The target is a DUF2251 domain-containing protein from Vibrio.

Target sequence: MRQLVVSAHHSETVTPGKEFEVESVSPLERYQAVFEDNGVNGTFYLMDEKKDGNPIATAFVIYRQDTAPQGEGELSILWAADASKVALLYNGMAKAYFDFSTYTGTCQSEECASARFIEFHEWNESFMDHFLG

Starting minibinder sequence: SEVGEYLAERVQEETGVAVSKLKSPKGEEYLSFIIDDNALLFIRIKEVDGRFEITATAYTRSSVETVSFTVSGAEEVTEEDIEAIADLIRRQ

Predicted starting complex, target first:
Amino acid sequence: MRQLVVSAHHSETVTPGKEFEVESVSPLERYQAVFEDNGVNGTFYLMDEKKDGNPIATAFVIYRQDTAPQGEGELSILWAADASKVALLYNGMAKAYFDFSTYTGTCQSEECASARFIEFHEWNESFMDHFLG
Amino acid sequence: SEVGEYLAERVQEETGVAVSKLKSPKGEEYLSFIIDDNALLFIRIKEVDGRFEITATAYTRSSVETVSFTVSGAEEVTEEDIEAIADLIRRQ
């Protein structure tokens, strides 16, 4: 019986495959997470304003047009208590995780976009412990 | 911006890669093209003194390649500028 212990929680009802954007700025304000569906891909972008030239730390492709969930669902972006770890959830299921303090992350999808700035880890749902009491 | 909209349209048209339009927390304009599982391209559009500084960067796990130019408006973006960006995408 564990409850969320987070510094920020942003949720929206979305329809995958229908262009939309869900944005969440970390309570530290340095970091931003954006989920964007451009009608072709659903992508989770991680941005760090202190990176000169290009704030994009990485981008995780969560789904493509042919793998998008059907119908409406709830998309959530959670920031851990330290405001540096962020998770993407869809209908309560964890889909991606990133830690700005170590520049490490992972996503459930094998189709993660590559950025040379991060270390990828195998998917392990225990990272949700960072967001639970 | 008009420059960002033009670049979004022309690069998507030339490459067939769908564009995402993003803004940073500071309001800076970016375009993103997911090339494939291992490569992506970002275009930063920064307005400085009435001009737009354009920086297109292609990332893979092993490389970073960049094309840059400056224009005063969409009408100054040349076909050579578009092809340079498109070539970045195609090389990945």

All structures and binding outcomes here are computed predictions, with no measurements behind them.

## Round 1: position 42

The first mutation is F to S at binder position 42, in strand 3, where the ring rests against target Y45 and I56. It is worth a look because it leaves predicted binding about the same. The starting design remains the incumbent, the best so far.

S42 hydrogen-bonds to target N54, and binder L40 now reaches target I56. These contacts may offset the loss of the ring.

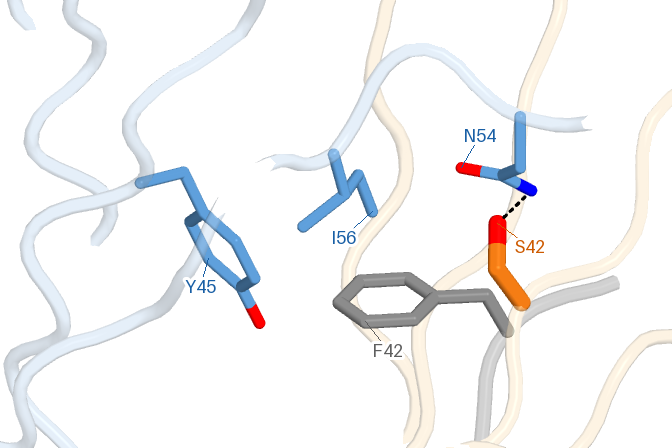
F to S at position 42, with the old side chain gray, the new one orange, and target Y45, N54 and I56 blue. In every panel, a dashed line is a polar contact in that particular model; the description keeps to bonds found in a majority of the models.

## Round 2: position 20

S to N at position 20 replaces a strand 1 serine that hydrogen-bonds to target E36, N38 and Y45. According to the prediction, this variant binds far worse than the incumbent, and it is dropped.

No reliable bound structure emerges. A small hydroxyl probably fits among these polar partners where a longer amide cannot.

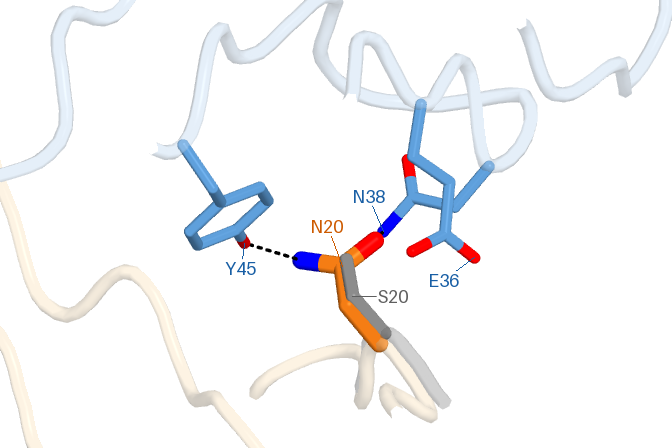
S to N at position 20, with target E36, N38 and Y45.

## Round 3: positions 40 and 64

This round pairs L to P at position 40 with V to R at position 64. L40, in strand 3, grazes target A59 and S114, while V64, in strand 5, has no consistent partner. The pair yields a binder expected to grip far less firmly than the incumbent, so neither is kept.

The binder's placement is uncertain. Proline lacks a backbone NH and may disrupt the strand, but the arginine could also contribute.

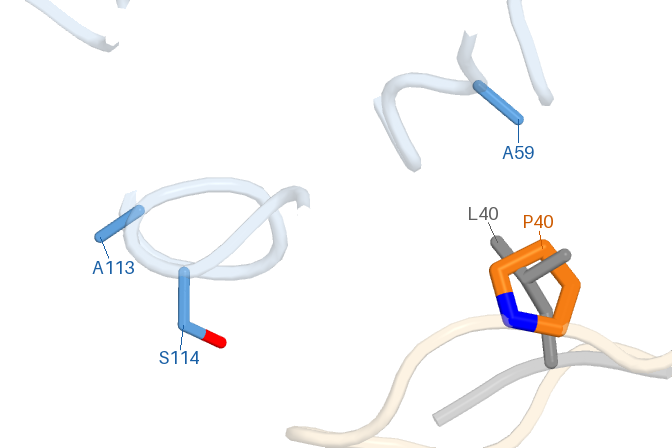
L to P at position 40, with target A59, A113 and S114.

## Round 4: positions 21 and 34

K to I at position 21 comes with I to V at position 34. K21, in strand 1, brushes target E21, and I34, in strand 2, sits against target V61. When binding is computed, the variant binds less strongly than the incumbent and is set aside.

There is no dependable structure to interpret. Losing a charge near E21 or shortening a hydrophobic contact could each be responsible.

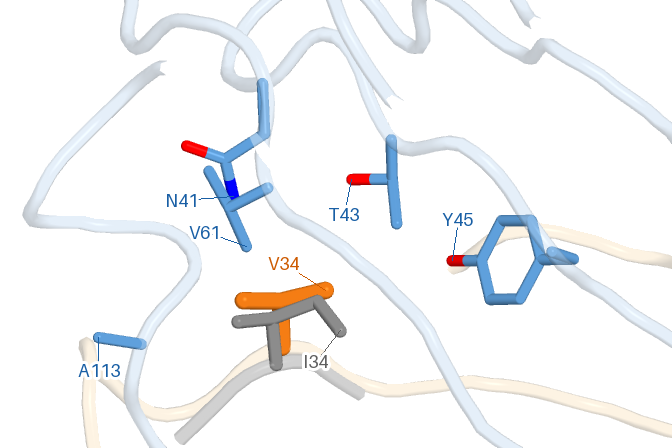
I to V at position 34, with target T43, Y45 and V61.

## Round 5: position 32

S to L at position 32 alters a strand 2 serine that lies against target Y45 and hydrogen-bonds to it. The mutation deserves attention because it severely impairs predicted binding. The incumbent stays.

The complex cannot be modelled with confidence. Leucine removes the hydroxyl and probably crowds the tyrosine.

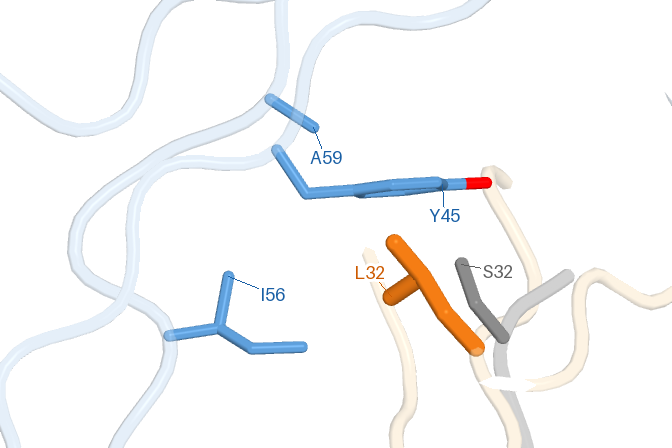
S to L at position 32, with target Y45, I56 and A59.

## Round 6: position 22

L to Q at position 22 changes a strand 1 residue nestled against target Y45 and M47. The prediction has this variant binding much worse than the incumbent, so leucine stays.

No convincing binding geometry is found. A polar amide is plausibly a poor match for this aromatic and methionine surface.

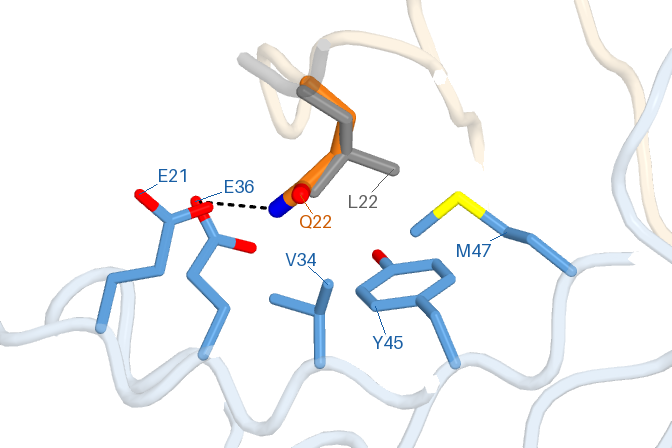
L to Q at position 22, with target V34, Y45 and M47.

## Round 7: position 39

A to N at position 39 enlarges a strand 3 residue that only skims target S114. It yields a binder predicted to grip about as firmly as the incumbent, which is retained.

N39 finds no lasting partner, while binder Y59 switches its hydrogen bond from target N54 to K51. Position 39 seems peripheral.

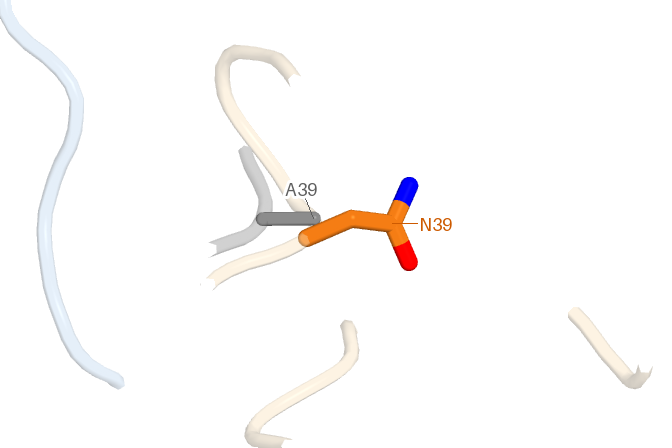
A to N at position 39, with no target residue near enough to draw.

## Round 8: position 44

R to L at position 44 removes a strand 3 arginine that touches target G53 and hydrogen-bonds to its backbone. In the computed assessment, the variant binds about as strongly as the incumbent and is not adopted.

L44 hardly reaches G53, suggesting that the lost hydrogen bond contributes little.

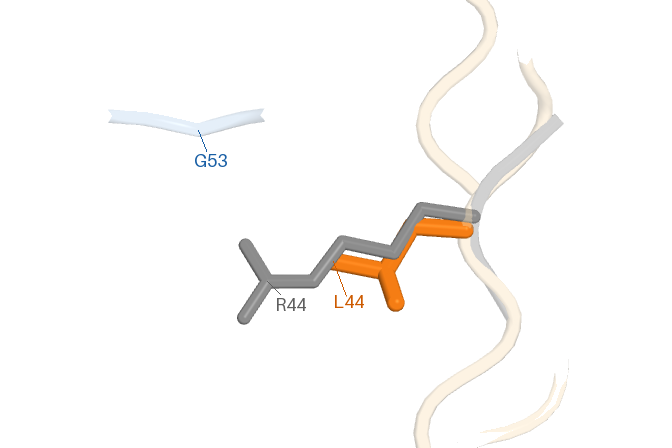
R to L at position 44, with target G53.

## Round 9: positions 22 and 34

L to P at position 22 accompanies I to L at position 34. L22 contacts target Y45 and M47, and I34 contacts target V61. The pair is worth examining because it hardly moves predicted binding. The incumbent is unchanged.

P22 lies against target E36 and Y45, and L34 still meets V61. Binder K21 and K23 gain backbone hydrogen bonds to target E36 and E21, respectively, and binder K26 forms a salt bridge with target E49. Meanwhile, binder A18, V19 and S20 lose links to target V40, N38 and Y45. The gains and losses may cancel.

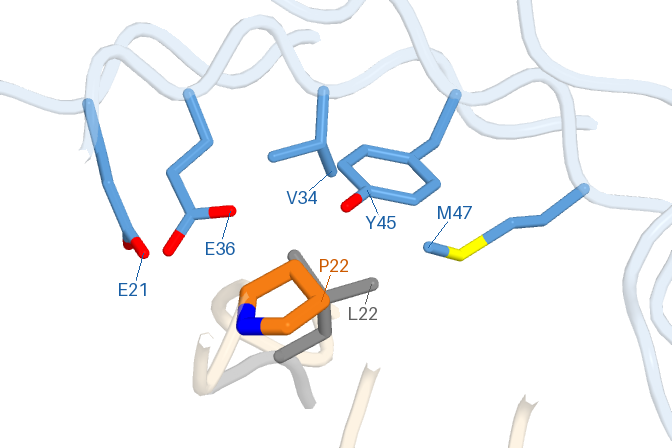
L to P at position 22, with target E36, Y45 and M47.

## Round 10: position 42

F to Q at position 42 replaces the ring lying against target Y45 and I56. According to the prediction, the variant binds far worse than the incumbent, and it is discarded.

No trustworthy arrangement emerges. Since serine is tolerated here, losing the ring is not a sufficient explanation. The longer polar side chain may be harder to accommodate.

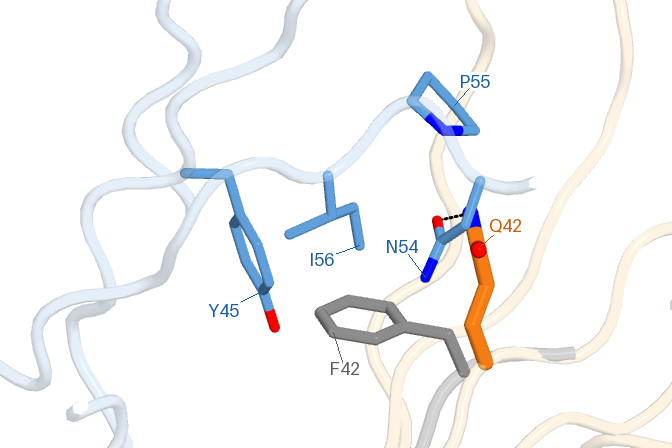
F to Q at position 42, with target Y45, N54, P55 and I56.

## Round 11: position 59

Y to E at position 59 changes a strand 4 tyrosine that hydrogen-bonds to target N54 and leans on both N54 and F117. It yields a binder expected to grip far more firmly, and this becomes the incumbent.

E59 keeps the hydrogen bond and the F117 contact. Binder S20, I34 and L40 gain packing against target Y45, T43 and I56, respectively, while some contacts with target N38, M47 and G53 disappear. A negative charge may suit the nearby target K51 and R116, although no salt bridge is seen.

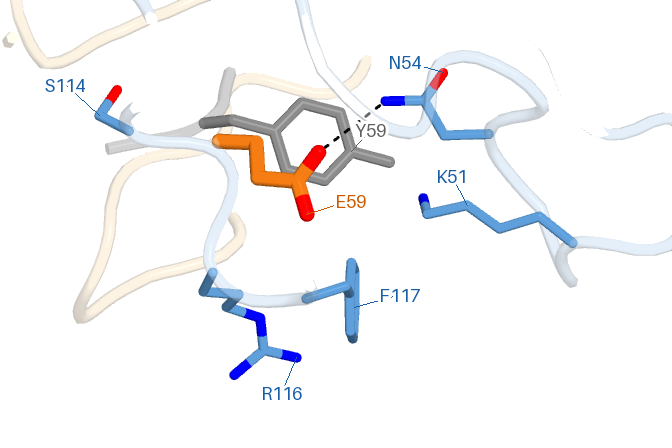
Y to E at position 59, with target K51, N54, R116 and F117.

## Round 12: positions 36 and 42

D to N at position 36 is combined with F to S at position 42. In the incumbent, D36, in strand 2, grazes target C112, and F42 covers target N54, P55 and I56. When binding is computed, the variant binds about as strongly as the incumbent, so neither mutation is kept.

The binder shifts, with N36 brushing target S114 and A115 and S42 touching target N54. Serine again appears acceptable at position 42.

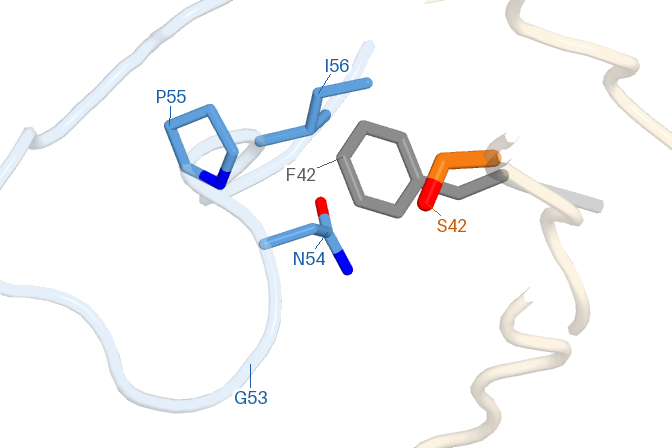
F to S at position 42, with target G53, N54, P55 and I56.

## Round 13: positions 20 and 64

S to R at position 20 comes with V to D at position 64. S20 now hydrogen-bonds to target E36 and Y45, and V64 rests on target R116. The pair merits a look because it sharply weakens predicted binding. The incumbent stands.

The bound arrangement is unresolved. Crowding at position 20 would agree with round 2, but the two mutations' effects cannot be separated.

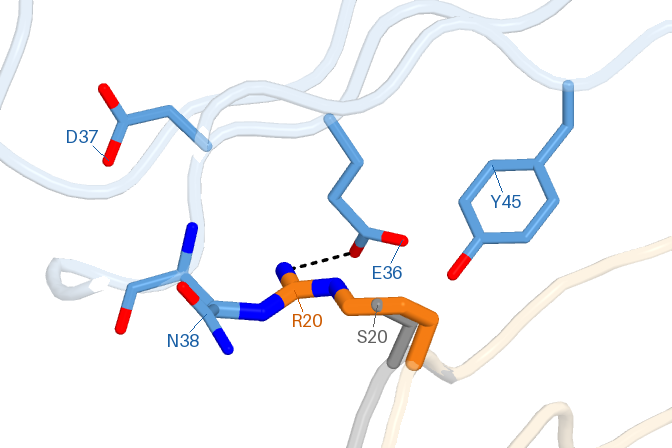
S to R at position 20, with target E36, N38 and Y45.

## Round 14: position 22

L to V at position 22 shortens a side chain that now sits against target Y45. By the prediction, this variant binds far worse than the incumbent and is dropped.

V22 touches target Y45 and M47, and binder S20 regains its bond to target N38. However, binder P25 and L40 lose contact with target V25 and I56. These changes do not readily explain so large a penalty.

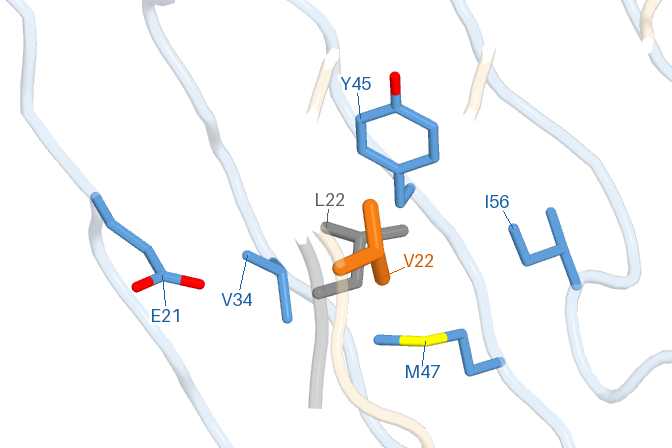
L to V at position 22, with target Y45, M47 and I56.

## Round 15: positions 30 and 36

Y to L at position 30 joins D to N at position 36, both in strand 2. Y30 lies against target M47 and P55, while D36 skims target C112. Together they yield a binder predicted to grip more firmly, and both pass into the new incumbent.

L30 keeps the P55 contact, and N36 has no consistent partner. Binder L22 gains contacts with target E36 and M47, and binder S24 with target P55, while binder P25 and F42 lose some packing. The smaller leucine may let strand 1 settle closer, but neither mutation is tested alone.

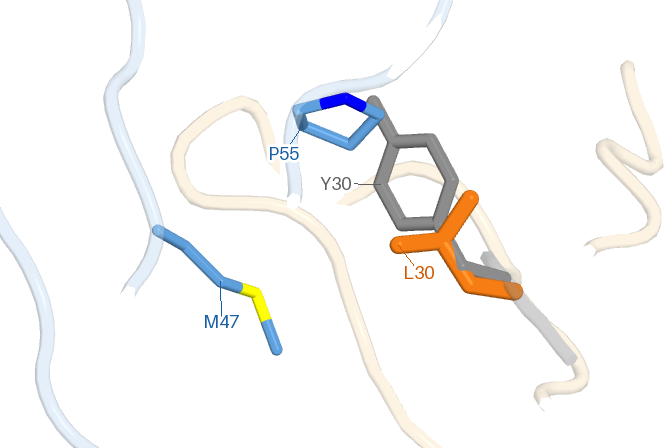
Y to L at position 30, with target M47 and P55.

## Round 16: position 32

S to L at position 32 is now made in this incumbent, where the serine still touches and hydrogen-bonds to target Y45. In the computed assessment, the variant binds far less strongly and is not kept.

L32 touches Y45 without the hydrogen bond, and binder L22, S24 and L40 lose contacts with target E36, P55 and I56, respectively. The extra bulk may push the surfaces apart.

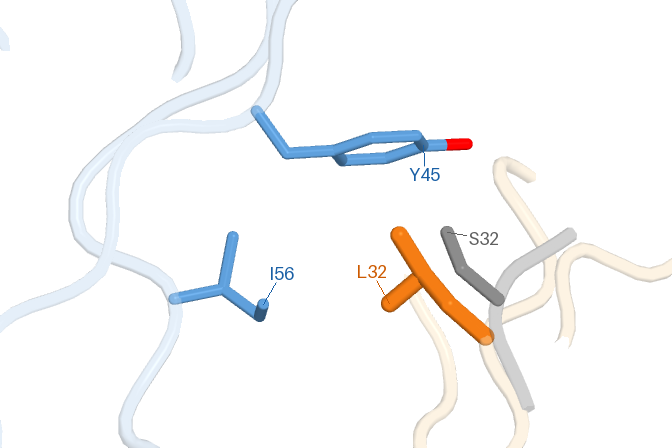
S to L at position 32, with target Y45 and I56.

## What the predictions favor

The best design in the series carries Y to L at position 30, D to N at position 36 and Y to E at position 59. It is predicted to bind far better than the start, with a confidently modelled interface.

Final sequence: SEVGEYLAERVQEETGVAVSKLKSPKGEELLSFIINDNALLFIRIKEVDGRFEITATAETRSSVETVSFTVSGAEEVTEEDIEAIADLIRRQ

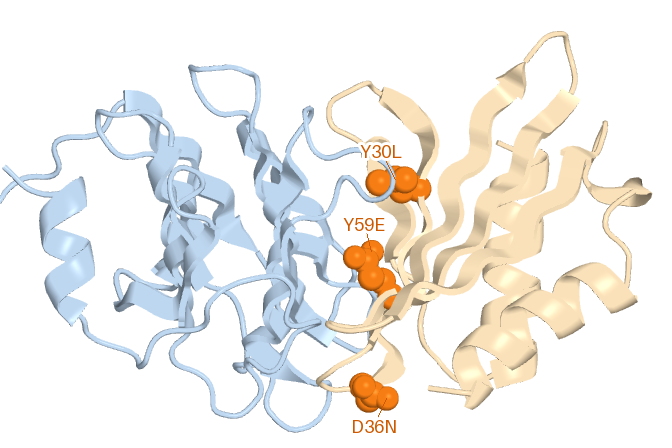
The final complex, with the target pale blue, the binder pale orange and the side chains that differ from the start as orange spheres.

The interface centers on target Y45, which binder positions 20, 22, 32 and 34 all contact. The predictions favor small, hydrogen-bonding serines at 20 and 32, leucine at 22 and isoleucine at 34, although proline at 22 with leucine at 34 is tolerated. Around this center, they favor glutamate at 59, facing target N54 and F117, and the combination of leucine at 30, against target P55, with asparagine at 36. Binder L40 supplies a hydrophobic contact with target I56.

Positions 39 and 44 appear more forgiving, and position 42 accepts phenylalanine or serine. The predictions argue against larger side chains at 20 and 32, glutamine or valine at 22, and glutamine at 42. Proline at 40, isoleucine at 21, valine at 34 and charged residues at 64 are also suspect, though each is seen only alongside another mutation.